# Minibinder design against ribosomal protein uL18

Target, large ribosomal subunit protein uL18 from Neisseria meningitidis serogroup C: MDKHTTRLRRARKTRARIADLKMVRLCVFRSNNHIYAQVISAEGDKVLAQASTLEAEVRGSLKSGSNVEAAAIVGKRIAEKAKAAGVEKVAFDRSGFQYHGRVKALAEAARENGLSF

Starting minibinder, 74 residues: EEEDEGGEEVELPEEDERFQDALIERIYLMNAAGKMSVRTQLRLVRMLARFKRKGDRRIALDVLRRVEEVAAAN

Folding the sequences together gives this model.
């Protein structure tokens, strides 16, 4: 590092902000009976992958047990679909929901199945 | 951008839960068909999160109106 260290540090901060703004996003929505996840392109103009408890494969495999279990299944599925689309690193977007319960379970399952965030 | 509106959710009647689910599915399908921008989709989804917290059907009806306006424009 030379006498231009301040300029280099400022450039890194700017790049980090641009990267955050341009990251692929994992967005969630939660209703009483369902949870939905979308992986949205960095440009914000495309859905690259989608999973939810409305999918027949998920609904057919669920019991009337824990809603947290259903969220984990959706989290696993969205991670698998995102990887198939070439996405591994995302920014998590809670869409205004609190980070607990089903939202947290979805995020943790997605992380466990290969999404980095 | 993180929005934490912080409210506890209310228990919606089953009819309202089905209405909310139908709206969000339609929003996602319109986006997949190229008829709704992702930004509009995210805004409407956040309004539906407010509906879940407030229990006020006028919020859900506002979402429906916006969905129909977007549909009519395409």

The site is a β-sheet face and its flanking loops. Target Phe29, Tyr36, Ile40 and Phe97 offer hydrophobic surface, while Arg30, Ser31, Asn32, Gln38 and Asp93 offer polar partners. The binder meets them with two helices and an N-terminal loop.

All structures and effects on binding here are computed predictions, not measurements. Each step modifies the baseline, meaning the best design so far, and is compared with it.

## The sheet face and target Asp93

Step 1 is I24M+N31Q+V38T. Binder Ile24 rests on target Phe29 and Tyr36, binder Asn31 grazes target Val47, and binder Val38 lies against target Ile40 and the Gly44–Lys46 loop. The variant shows a large gain in predicted affinity and becomes the baseline. Met24 additionally reaches target Phe97, Gln31 hydrogen-bonds to target Gln38, and Thr38 keeps only Ile40. The longer side chains at 24 and 31 plausibly help, but no change is isolated.

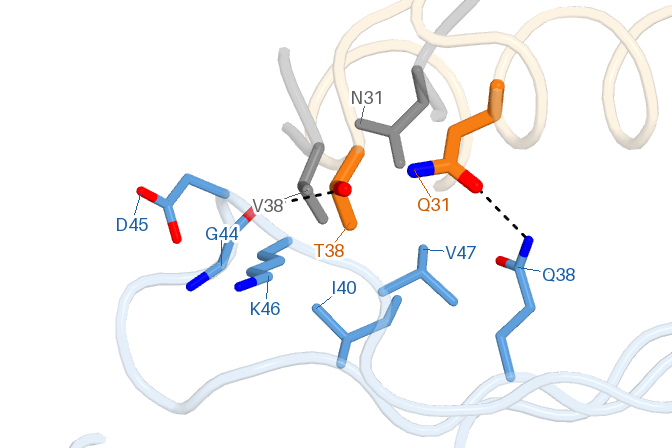
V38T and N31Q near target Gln38, Ile40 and Gly44–Val47, with old side chains in gray, new ones in orange and target residues in blue. In every panel, a dashed line is a polar contact in that particular model; the text goes by what most predictions agree on, which may be fewer bonds.

Step 2 is L29H+Q41I+R46E. Binder Leu29 touches target Leu54, binder Gln41 hydrogen-bonds to target Gln38, and binder Arg46 forms a salt bridge with target Asp93. The combination is predicted to weaken binding greatly, and the binder cannot be placed reliably. Repulsion between Glu46 and target Asp93 is one possible cause, alongside lost packing and hydrogen bonding.

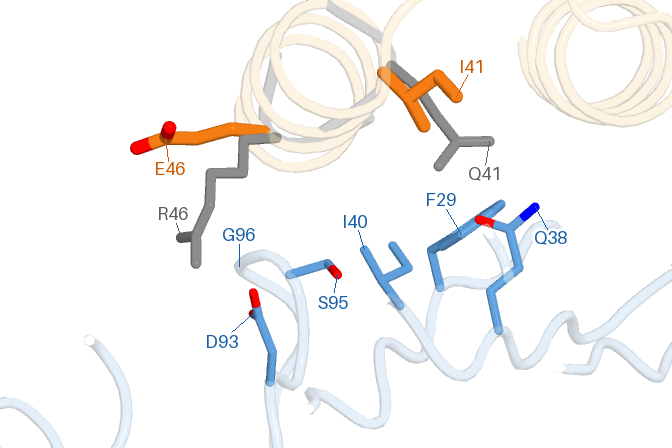
R46E and Q41I, overlaid on the baseline pose, near target Gln38, Asp93 and Ser95.

Step 3, E25F+Q41M+R46S, replaces the same glutamine and arginine, plus binder Glu25, which leans on target Leu54. It is a predicted loss for binding. Phe25 still meets Leu54, Met41 trades its hydrogen bond for packing against target Phe29 and Gln38, and Ser46 makes no salt bridge. Added hydrophobic contact apparently fails to repay the missing polar pairs.

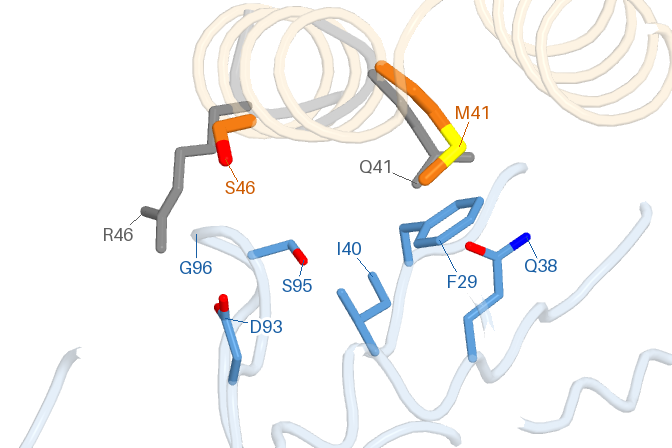
Q41M and R46S beside target Phe29, Gln38, Asp93 and Ser95.

## Around target Phe29, Arg30 and Phe97

Step 4 is E25K+A49K. Binder Glu25 contacts target Leu54, and binder Ala49, in helix 2, sits against target Gly96 and Phe97. For this variant, the modelled interface binds far worse. Lys25 keeps its contact, but Lys49 only brushes the loop, the binder shifts, and its Met24 leaves target Phe97. Lysine may be too long for position 49, though either change could contribute.

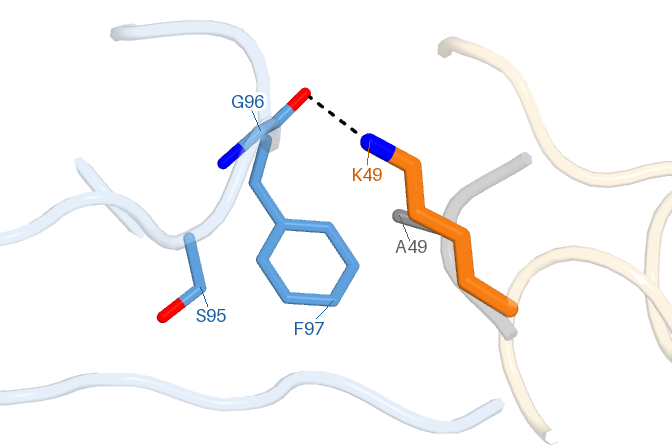
A49K beside target Ser95, Gly96 and Phe97.

Step 5, V45T, alters a binder valine lying on target Phe29. Its predicted effect on binding is negative. Thr45 still touches the ring, while binder Glu17 and Lys52 lose hydrogen bonds to target Asn32. Threonine has nearly valine's shape, so the likely cost is a hydroxyl placed against a nonpolar surface.

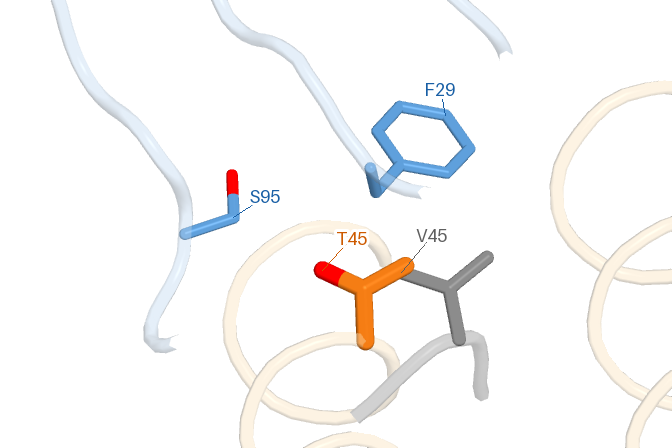
V45T beside target Phe29 and Ser95.

Step 6, E9K, reverses the charge of binder Glu9, a loop residue salt-bridged to target Arg30. Predicted affinity falls steeply, and no dependable binding arrangement emerges. The change probably turns an attraction into a repulsion.

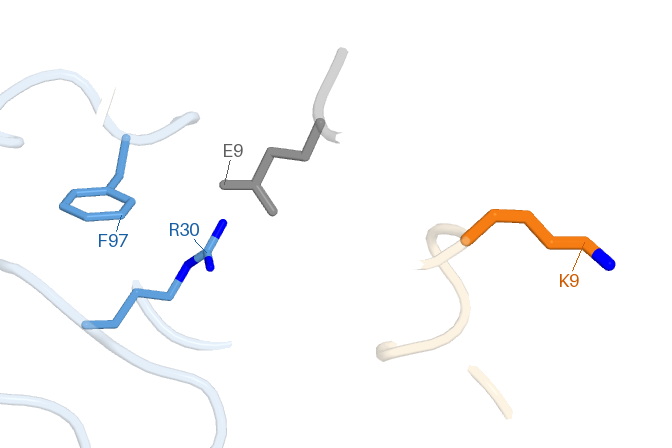
E9K, overlaid on the baseline pose, near target Arg30 and Phe97.

Step 7 is K52L. Binder Lys52 hydrogen-bonds to target Asn32 but lies near the similarly charged target Arg30. The change is predicted to leave binding about the same, and the baseline keeps lysine. Leu52 only skims target Arg30 and Phe97, so relief from repulsion may offset the lost bond.

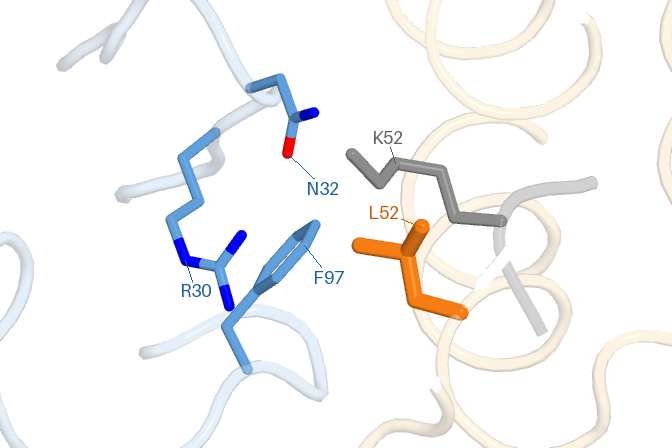
K52L beside target Arg30, Asn32 and Phe97.

Step 8, A49G, removes the binder methyl group that meets target Gly96 and Phe97. It is a large predicted loss for binding. Gly49 hardly reaches Phe97. The methyl probably fills a small space, and glycine's flexibility may also destabilize helix 2.

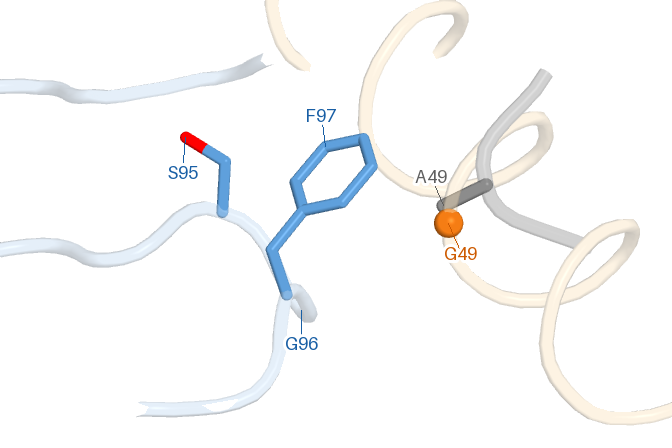
A49G beside target Ser95, Gly96 and Phe97.

## Target Arg30 to Asn33, and the Ile40 strand

Step 9 is E17A+Q20Y+A22R, all in helix 1. Binder Glu17 hydrogen-bonds to target Asn32, binder Gln20 touches target Ser31, and binder Ala22 has no lasting target contact. The variant is expected to bind far worse. Tyr20 bonds to the backbone of target Arg30, but Ala17 scarcely reaches target Asn32, and binder Met24 loses target Phe97. Either removing the glutamate or adding a bulky ring could explain the result.

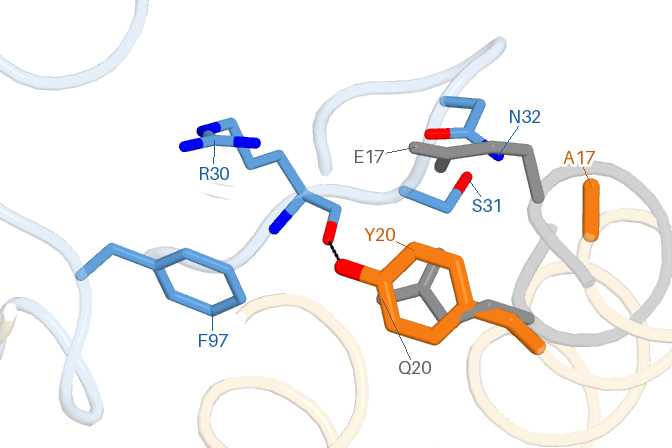
Q20Y and E17A beside target Arg30, Ser31 and Asn32.

Step 10 is E17L+T38D+Q41L. Binder Glu17 and Gln41 hydrogen-bond to target Asn32 and Gln38 respectively, and binder Thr38 rests on target Ile40. The computed effect on binding is strongly negative. Both hydrogen bonds disappear, the binder shifts, and Asp38 leaves Ile40 to bond with the backbone of target Val47. The new contacts seem not to compensate for these losses or for helix 1's reduced packing on target Phe29, Leu54 and Phe97.

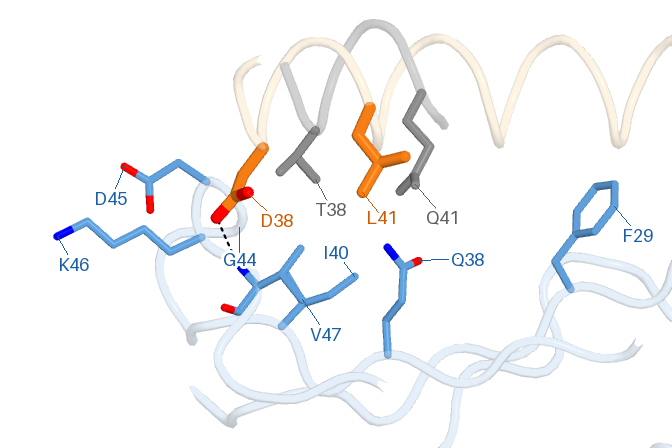
T38D and Q41L beside target Gln38, Ile40, Lys46 and Val47.

Step 11, E9L, puts a neutral side chain where the binder pairs with target Arg30. The result is a large loss of predicted affinity, with no trustworthy placement. Together with E9K, this suggests that the salt bridge itself matters and that avoiding repulsion is not enough.

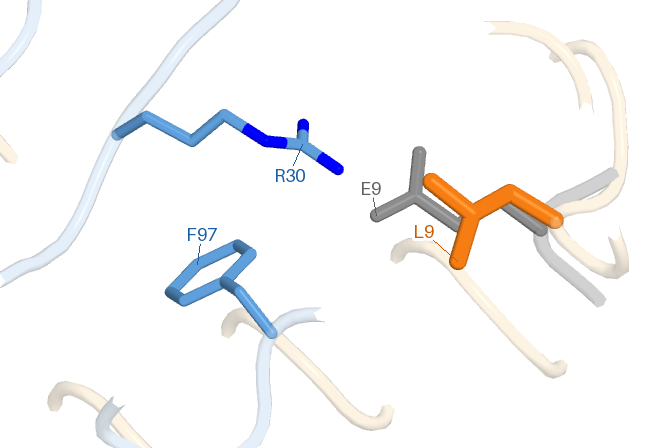
E9L, overlaid on the baseline pose, near target Arg30 and Phe97.

Step 12 is D21Y+R39M+L42R. Binder Asp21 hydrogen-bonds to target Ser31 and Asn33, binder Arg39 grazes target Gly44, and binder Leu42 covers target Cys27. These changes are predicted to weaken binding severely, leaving the binder's position uncertain. Tyrosine may disrupt a compact polar network, and Arg42 would bring charge to a nonpolar contact, but their effects cannot be separated.

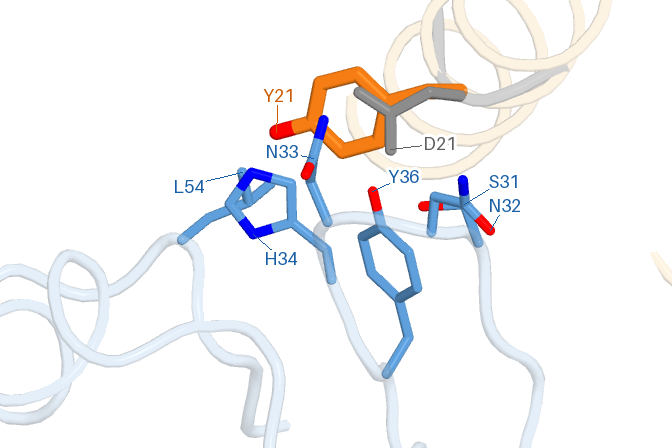
D21Y, overlaid on the baseline pose, near target Ser31, Asn33 and Tyr36.

## The binder's N-terminus and the rim of the site

Step 13, E1R, replaces binder Glu1, which has no stable target partner. It is a predicted gain for binding and joins the baseline. Arg1 has no stable partner either, so contacts do not explain the gain.

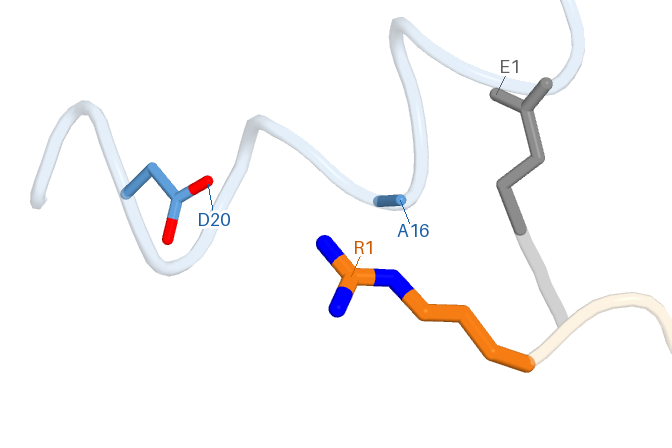
E1R, with the previous binder overlaid on the new pose, and target Ala16 and Asp20.

Step 14, L29S, shortens the binder leucine that touches target Leu54. The modelled interface binds much worse. Ser29 makes no lasting target contact, the binder shifts, and its Gln20 and Asp21 lose their packing against target Ser31. The leucine pair may hold helix 1 in register.

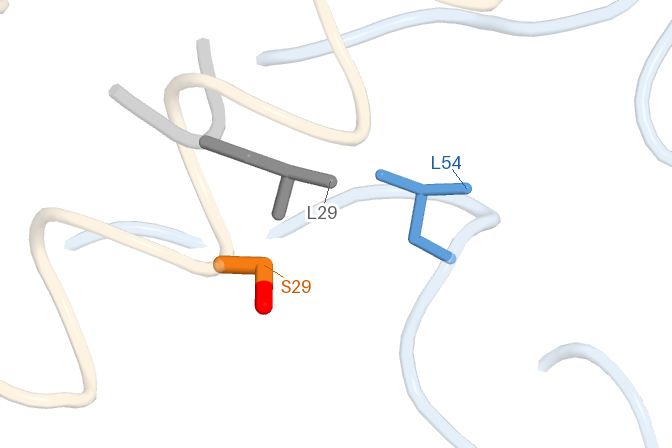
L29S beside target Leu54.

Step 15 is A22R+T38V. Binder Ala22 lacks a consistent target contact, while binder Thr38 meets target Ile40 and Gly44. The predicted effect on binding is positive, and both changes enter the baseline. The restored Val38 lies against target Ile40 and Asp45–Val47, whereas Arg22 finds no steady partner. Valine's broader packing is a plausible cause, hinting that step 1 gains despite V38T, though Arg22 could contribute indirectly.

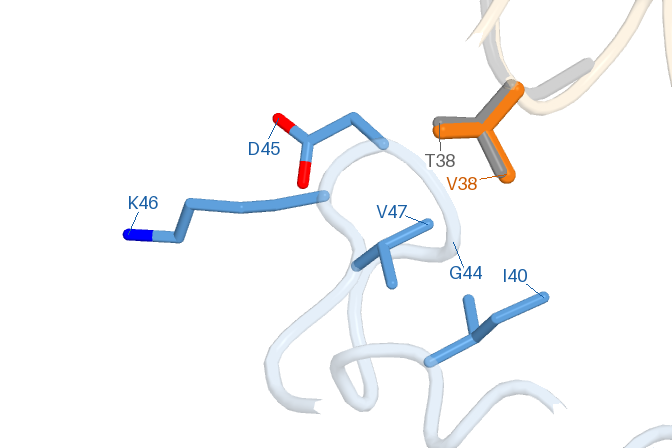
T38V beside target Ile40 and Gly44–Val47.

## The target's Gly96 loop and central sheet

Step 16, A49N, enlarges the binder alanine facing target Gly96 and Phe97. Predicted affinity drops sharply. Asn49 bonds to the Gly96 backbone and touches Phe97, but binder Glu17, Gln20 and Leu42 lose packing elsewhere. With the glycine and lysine variants, this suggests a space sized for alanine.

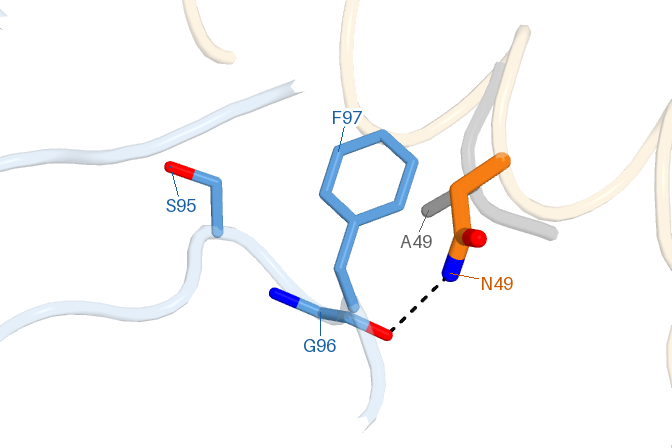
A49N beside target Ser95, Gly96 and Phe97.

Step 17 is E2F+D21T+Y28Q. Binder Glu2 forms a salt bridge with target Arg94, and binder Asp21 bonds to target Ser31 and Asn33. Binder Tyr28 spans target Phe29, Tyr36, Gln38, Gln50, Ser52 and Leu54. The combination is predicted to weaken binding greatly. The binder shifts, Phe2 has no regular partner, and Thr21 and Gln28 make only glancing contact. The lost salt bridge, hydrogen bonds and aromatic packing may all contribute.

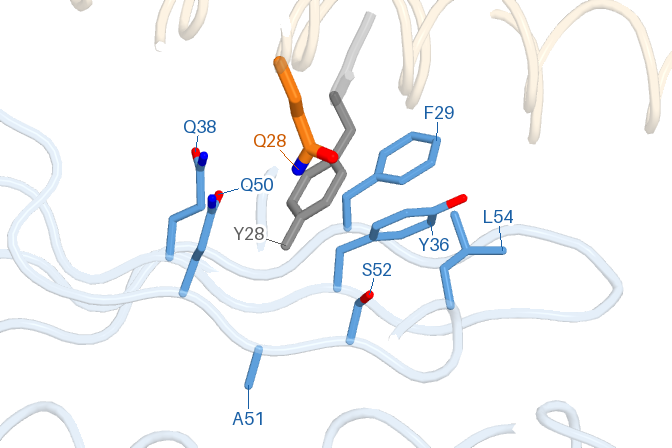
Y28Q beside target Phe29, Tyr36, Gln38, Gln50, Ser52 and Leu54.

## The whole interface

The best design comes from step 15 and is predicted to bind far better than the start, with a confidently modelled interface. It carries E1R+A22R+I24M+N31Q.

Final sequence: REEDEGGEEVELPEEDERFQDRLMERIYLMQAAGKMSVRTQLRLVRMLARFKRKGDRRIALDVLRRVEEVAAAN

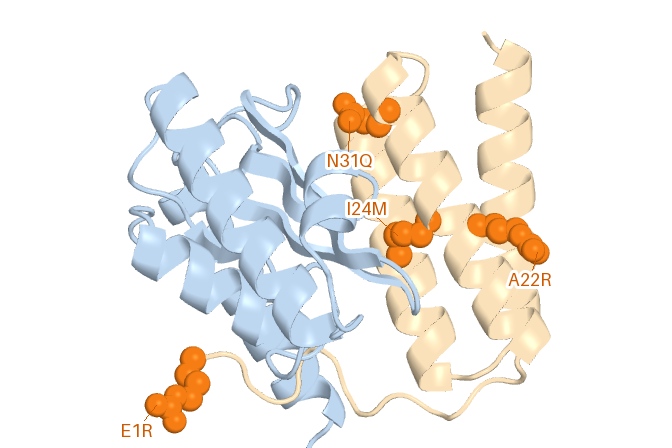
The final complex, with the target in pale blue, the binder in pale orange and side chains that differ from the start as orange spheres.

Judging by single changes, the predictions favor a binder with glutamate at 9 for target Arg30, leucine at 29 for target Leu54, nonpolar valine at 45 for target Phe29, and alanine at 49 for target Gly96 and Phe97. They also prefer arginine to glutamate at 1, for no evident structural reason, and tolerate leucine at 52.

Combined changes give less direct support to binder Met24, Tyr28, Val38 and Leu42 as packing residues. The same holds for binder Glu17 and Asp21 at target Ser31–Asn33, binder Gln31 and Gln41 at target Gln38, and binder Arg46 at target Asp93.

The predictions argue against removing the binder's acid at 9, putting small polar residues at 29 or 45, and shrinking or enlarging Ala49. They also disfavor the combinations that trade its polar pairings at 17, 21, 41 or 46 for hydrophobic, shorter or oppositely charged side chains.